Mutating a minibinder against the ribonuclease VapC

The target, VapC from the Terrabacteria group: MRAVFVDTSALVALKNKSNTNHLEASRCFQELLATGTRLITTNFVFDETYTLLQRRMNHEVAVEFGKTLRASEIIRYLRITKELEDKAWEIAVKYKDKSFSFTDCTSFAVMESLGIREAFAFDECFGQFGLQVVP

The starting binder, 92 residues long: SEEEEEEEGGPNSAVGKMIQYVKVDFRFAGLLHRVKKNGLMPPDEVEKFKKEVLKIQRYFNKNQETMTASDFQELIDQIEALEKEVKEELAQ

The site on the target spanned strand residues Ala3, Arg38, Ile40 and Arg76 to Leu78, helical residues including Glu83, Leu84 and Leu114, and loop residues such as Gly36, Glu73, Arg79 and Thr81. The binder laid its first helix across this surface, while its second helix and the following loop met the target between Glu73 and Arg79.

All structures and binding effects described here were computed, and none was measured. Each variant was built on and compared with the template, meaning the best design so far.

Under the E65S variant, interaction with the target was predicted to be essentially unaffected. Glu65, in the loop after the binder's second helix, had packed against the target's Arg79 and formed a salt bridge with it. Serine offered a hydrogen bond instead, suggesting that the charge pair was replaceable. The mutation was not kept.

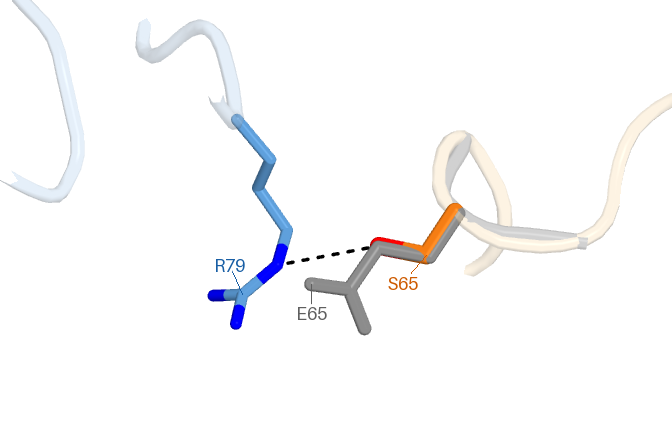
E65S beside the target's Arg79, with the old side chain in gray, the new one in orange and target residues in blue. Dashes in these pictures mark polar contacts in a single prediction; a bond that most other predictions lack is treated as absent in the text.

Three changes were made to the binder: M18D/I19Q/Q64R. The predicted outcome for binding was a steep decline, and the complex could no longer be modelled with confidence. In the first helix, Met18 had rested on the target's Leu78 and Thr81, and Ile19 on its Ser113 and Leu114. The binder's Gln64 had hydrogen bonded to the backbone of target Tyr77 and Arg79. Polar groups on a greasy patch or a second arginine near Arg79 could each have been costly, but their effects could not be separated.

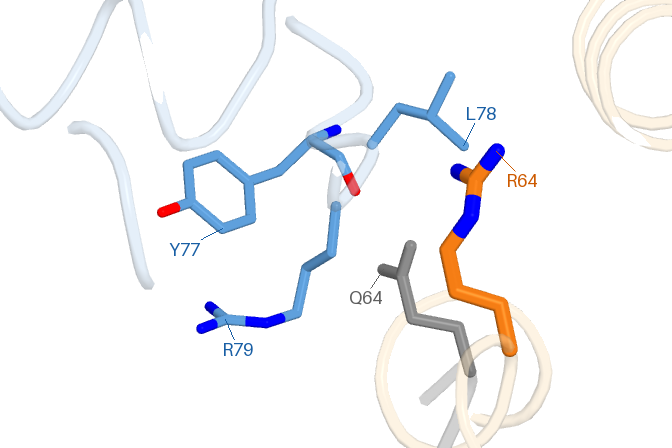
Q64R with target Tyr77, Leu78 and Arg79, the variant laid onto the earlier design's pose.

Following V15T, the binder was expected to bind more tightly. Val15, early in the first helix, had simply packed against the target's Glu83. Threonine has nearly the same shape but carries a hydroxyl, which hydrogen bonded to target Thr81 and Glu83 while the side chain packed on Glu83 and Leu84. It probably suited this partly polar spot better than a pure hydrocarbon. This variant became the template.

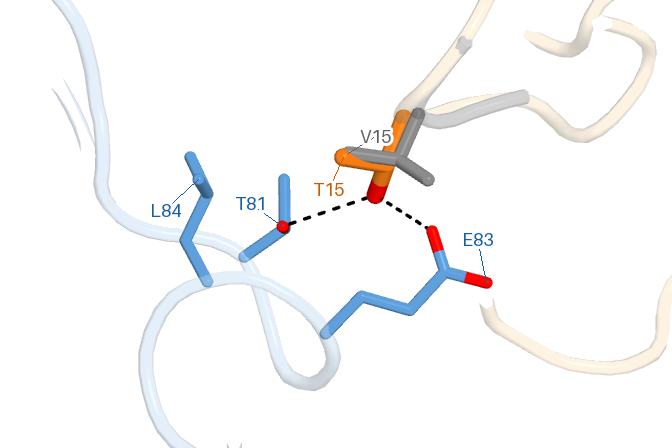
V15T among target Thr81, Glu83 and Leu84.

Under R58F/Q64N/E65K, the modelled interaction was strongly disfavoured. The binder's Arg58 and Glu65 had formed salt bridges with target Glu73 and Arg79, and its Gln64 had held the target's backbone. None of the replacements made a lasting contact, and the binder shifted. Asparagine may have been too short and lysine repelled by Arg79, though no single mutation could be blamed.

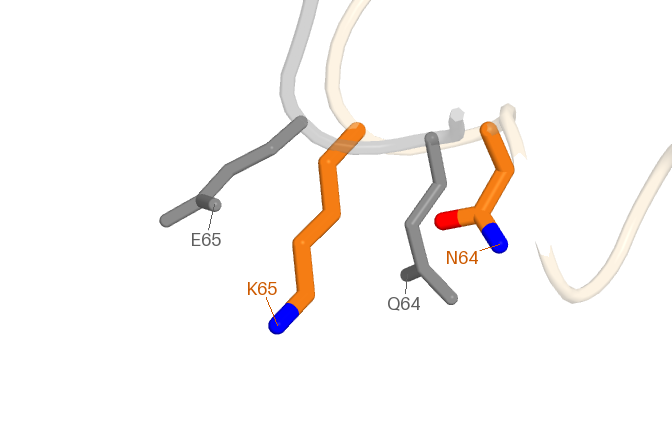
Q64N/E65K, with the old binder laid onto the new pose and no target residue near enough to draw.

The next change was E8A, and the predicted outcome was no real difference. Glu8, in the binder's opening loop, had packed on target Glu83 while lying near the like charge of target Asp86. Alanine gave up both, so the lost packing and the relieved repulsion may have cancelled. The binder's Asn61 also gained a hydrogen bond to the backbone of target Arg70. The template stood.

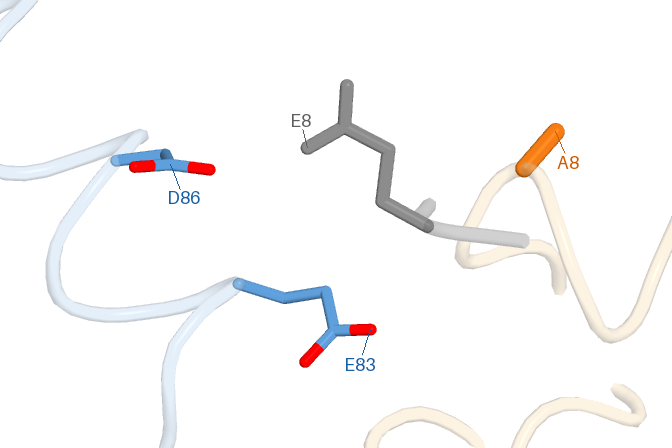
E8A near target Glu83 and Asp86.

Following M18L, the binder was expected to bind about as tightly as the template. Leucine kept methionine's contact with target Leu78 but lost the one with Thr81, and the binder's Gln57 gained a hydrogen bond to target Arg76. Either hydrophobic side chain apparently served, and Met18 stayed.

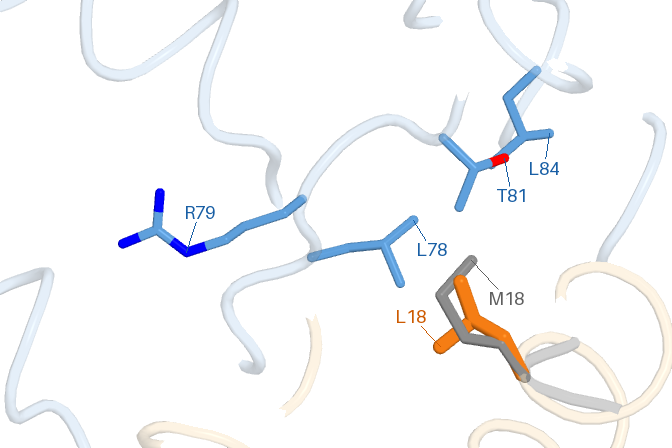
M18L with target Leu78, Arg79, Thr81 and Leu84.

Under E7R/L54Q/Q57F, the computed interaction was about unchanged. Position 7, in the opening loop, lost a faint contact with target Glu83. In the second helix, Gln54 kept leucine's packing on target Glu73 and added hydrogen bonds to Arg76 and the Ser72 backbone. Phe57 spread over target Arg76, Tyr77 and Leu78, where glutamine had met only Arg76. However, the binder shifted, and its Arg58 and Lys23 let go of target Glu73 and Leu114. Gains and losses may have balanced, and the set was dropped.

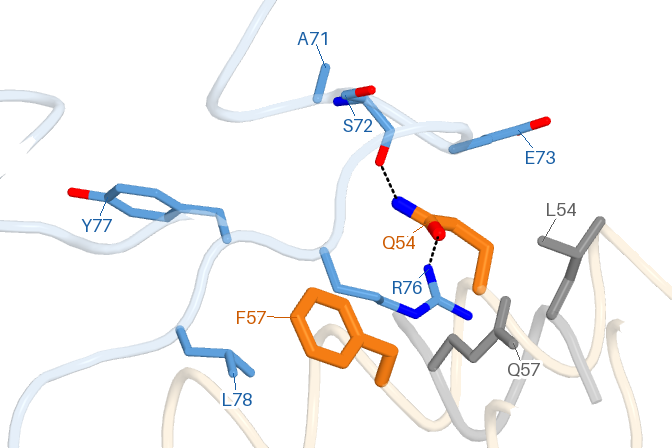
L54Q/Q57F along target Ala71, Ser72, Glu73, Arg76, Tyr77 and Leu78.

The binder was then given S13H, with no appreciable change in predicted binding. Ser13, just before the first helix, had only grazed target Glu83, and histidine found no lasting partner. The binder's Phe60 also came off target Arg76. Neither contact seemed to matter much, and serine was retained.

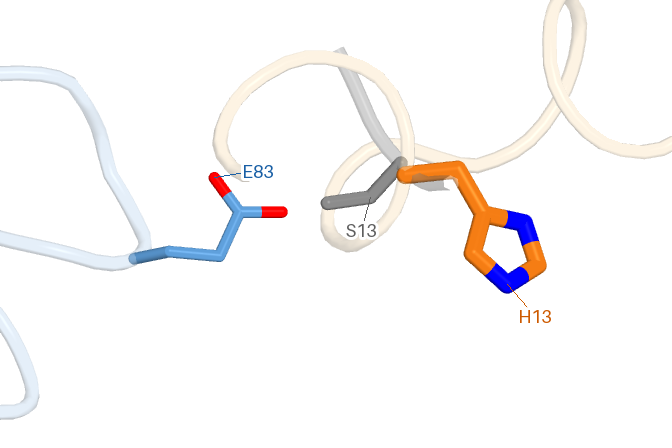
S13H near target Glu83.

Following H33F, tighter binding was predicted. His33, toward the end of the first helix, had packed on target Thr35 and Gly36 and hydrogen bonded to the Thr35 backbone. Phenylalanine kept the packing without the hydrogen bond. Glycine leaves an open surface on which a ring can lie, and a nonpolar ring may have been easier to bury there. This variant became the template.

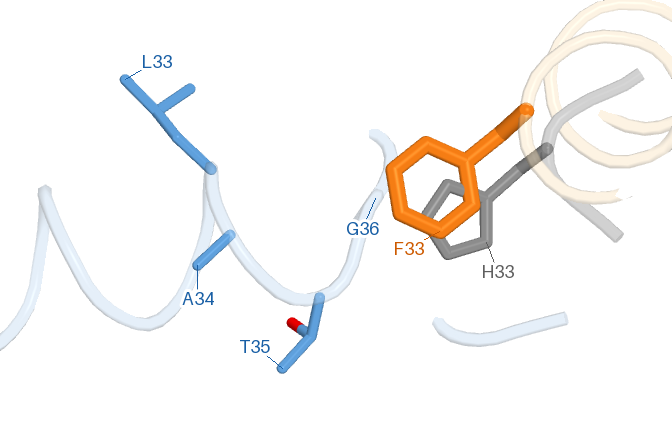
H33F against target Leu33, Ala34, Thr35 and Gly36.

Under R27M, interaction was predicted to be heavily disfavoured. Arg27, in the first helix, had only brushed the target's Met1, and methionine made no lasting contact. Yet the binder shifted: its Met18, Ile19 and Lys23 lost target Thr81, Ser113 and Leu114, respectively, while Met18 gained Leu84 and its Tyr21 reached target Arg76. Arginine's own slight contact did not explain so large an effect.

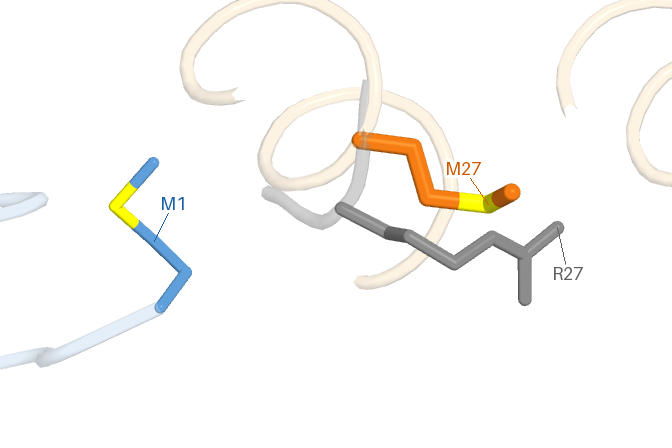
R27M near the target's Met1.

A set of changes was made to the binder: Q20E/E52K/E80L. The predicted outcome was no change to speak of. These positions, one in each binder helix, had no persistent contact with the target before or after, which probably explained their tolerance. The template stood.

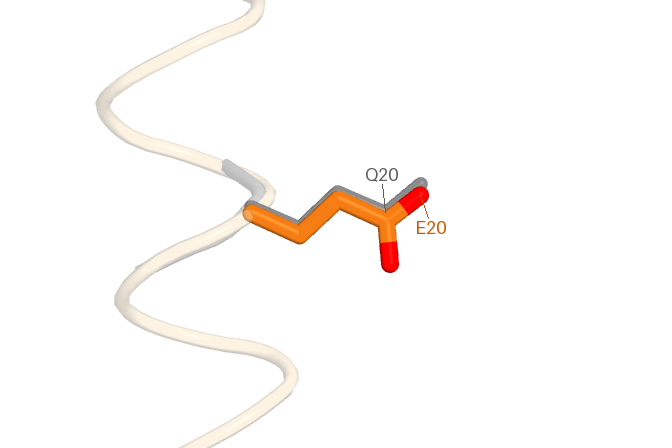
Q20E, with no target residue near enough to draw.

Following E65F, the binder was expected to bind less tightly. Phenylalanine still packed on target Arg79 but could not form the salt bridge. Since serine had given up that bridge without penalty, lost charge was unlikely to be the whole reason. A bulky nonpolar ring may have been a poor fit for this polar loop position.

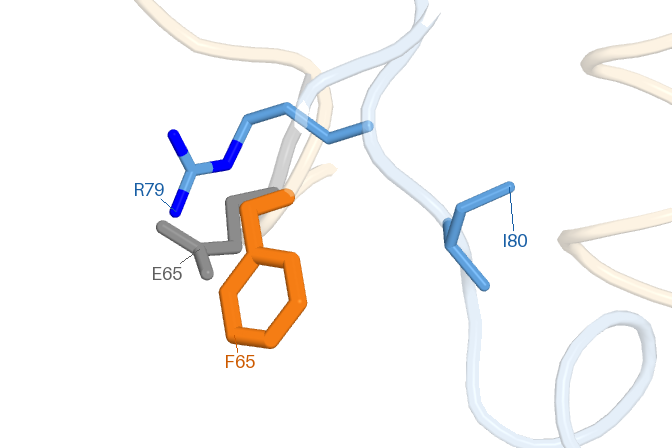
E65F beside target Arg79 and Ile80.

Under L54M, the modelled interaction was essentially unaffected. Methionine packed on target Glu73 as leucine had, consistent with a position that was not fussy about shape. Elsewhere, the binder's Gln57 gained a hydrogen bond to target Arg76, and its Thr15 lost the one to target Glu83. Leu54 was retained.

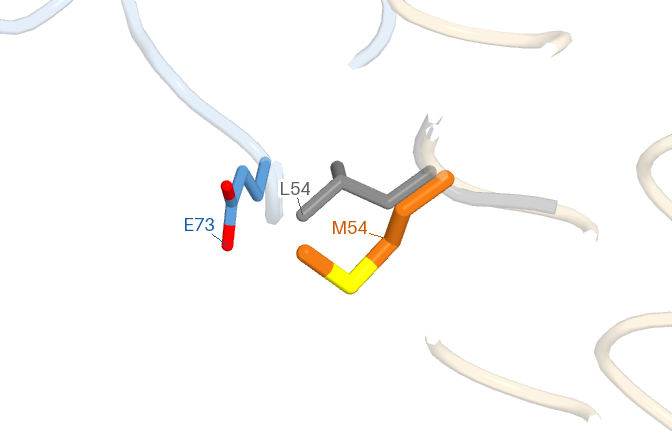
L54M against target Glu73.

Another change was E6A, which left predicted binding about the same. Neither glutamate nor alanine at this position in the opening loop held on to the target, so there was little to gain or lose. It was not carried forward.

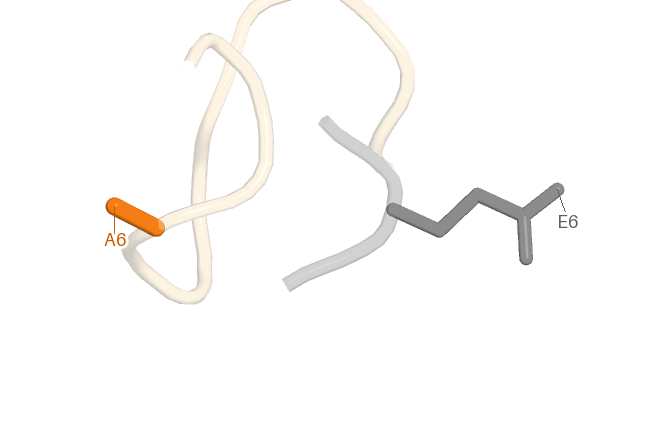
E6A, with the old binder laid onto the new pose and no target residue near enough to draw.

Following F26Y, weaker binding was predicted. Phe26, in the middle of the first helix, had nestled among target Met1, Ala3, Arg38, Ile40 and Arg76. Tyrosine kept Ala3, Arg38 and Ile40 but lost the other two. Its hydroxyl formed no hydrogen bond with the target and may have unseated the ring from a largely nonpolar pocket.

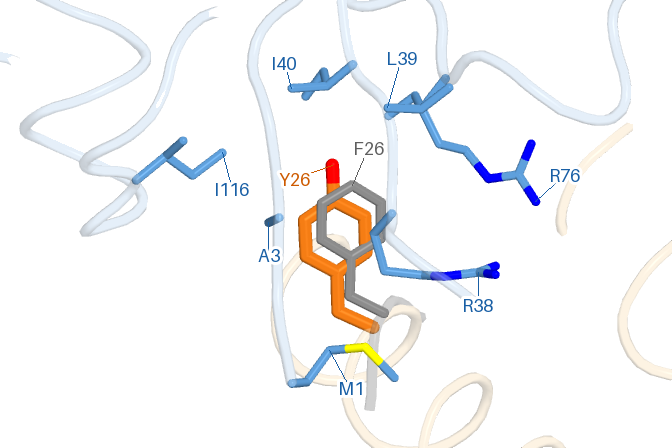
F26Y among target Met1, Ala3, Arg38, Ile40 and Arg76.

Under F26M, the computed interaction was sharply disfavoured. Methionine reached only target Ala3 and Arg38, losing Ile40 as well. Other contacts rearranged, and the binder's Lys23 and Arg58 parted from target Leu114 and Glu73. Taken with the tyrosine result, this suggested that the pocket needed a broad, flat ring with no polar tip. Phe26 stayed.

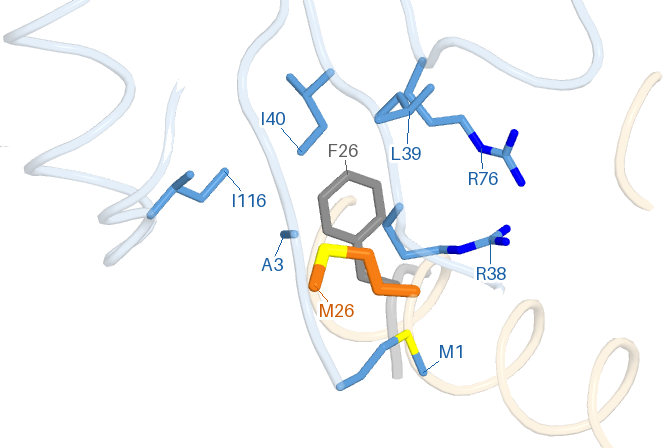
F26M among target Met1, Ala3, Arg38, Ile40 and Arg76.

The binder next received A29G/G30D/N61D, and the predicted outcome was an improvement. In the first helix, Gly29 only skimmed the target's Arg38, on which alanine had packed, while Asp30 packed on target Met1, which glycine had hardly reached. In the second helix, position 61 traded light contact with target Arg70 and Tyr77 for light contact with Arg76 and Tyr77. The binder's Arg58 gained a hydrogen bond to the backbone of target Ala71 but came near the like charge of Arg76, and its Asp25 lost a salt bridge to Arg76. Added negative charge may have suited this arginine-rich surface, although neither new aspartate formed a salt bridge and no mutation was tested alone. All three entered the template.

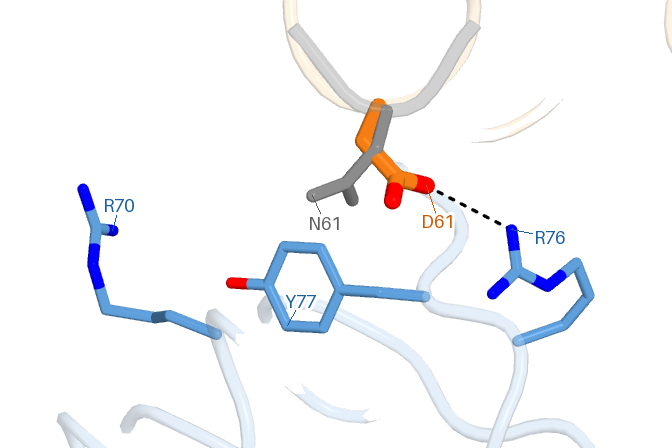
N61D near target Arg70, Arg76 and Tyr77.

Following Q57D, the binder was expected to bind about as tightly as the template. Aspartate kept glutamine's packing on target Arg76 and added a salt bridge, and the binder's Asp25 and Phe60 regained their contacts with that arginine. Charge pairs at a protein surface often barely repay the water they displace, which might explain the lack of benefit. Gln57 stayed.

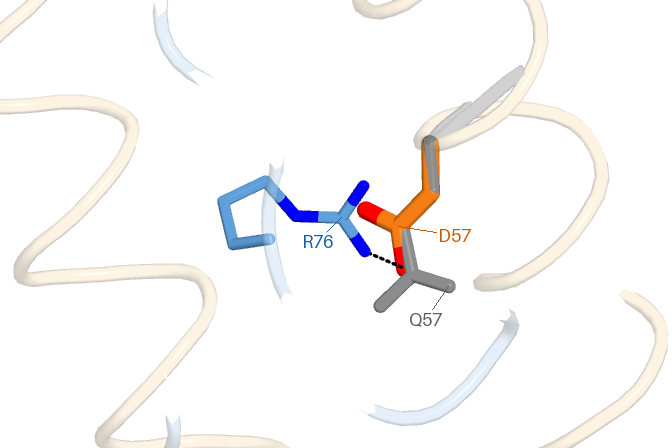
Q57D beside target Arg76.

Under E65S, now made on the updated template, interaction was again predicted to be unaffected. This time serine made only a glancing contact with target Arg79, so neither the salt bridge nor a substitute hydrogen bond appeared necessary. Glu65 was retained.

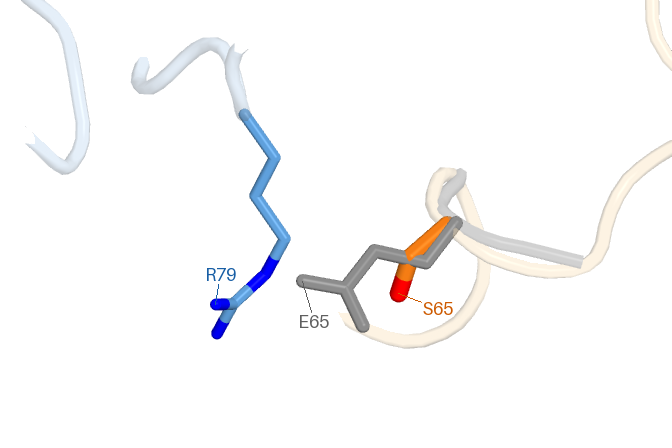
E65S beside target Arg79.

The best design overall carried V15T/A29G/G30D/H33F/N61D. It was predicted to bind far better than the starting binder, and its interface was modelled with confidence.

Its sequence: SEEEEEEEGGPNSATGKMIQYVKVDFRFGDLLFRVKKNGLMPPDEVEKFKKEVLKIQRYFDKNQETMTASDFQELIDQIEALEKEVKEELAQ

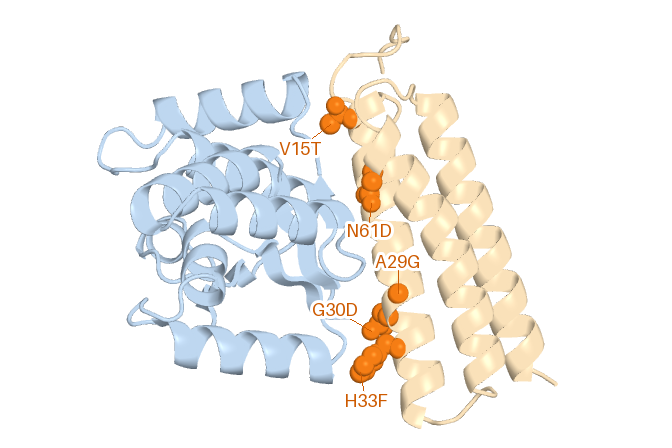
The whole final complex, with the target in pale blue, the binder in pale orange and side chains that differ from the start as orange spheres.

The predictions favoured a binder anchored along its first helix. The clearest requirement was phenylalanine at 26, in the pocket formed by target Met1, Ala3, Arg38, Ile40 and Arg76. Toward one end, threonine at 15 hydrogen bonded to target Thr81 and packed on Glu83 and Leu84. Toward the other, phenylalanine at 33 covered target Ala34 to Gly36. Between them, methionine or leucine at 18 covered target Leu78, while the binder's Ile19, Val22 and Lys23 covered Leu114. Gly29, Asp30 and Asp61 were favoured as a group.

On the other side of the interface, the binder's Arg58 paired with target Glu73, and its Gln64 held the backbone of target Tyr77 and Arg79. Both looked worth keeping, though they were only ever changed alongside other residues. Binder positions 54 and 57 were more tolerant, and 65 accepted glutamate or serine.

The predictions argued against tyrosine or methionine at 26, phenylalanine at 65 and, for unclear reasons, methionine in place of Arg27. They also disfavoured the combinations that made positions 18 and 19 polar while replacing Gln64, or removed the polar contacts at 58, 64 and 65 together. Mutations in the opening loop or away from the interface brought no predicted gain, and neither did an added salt bridge to the target's Arg76.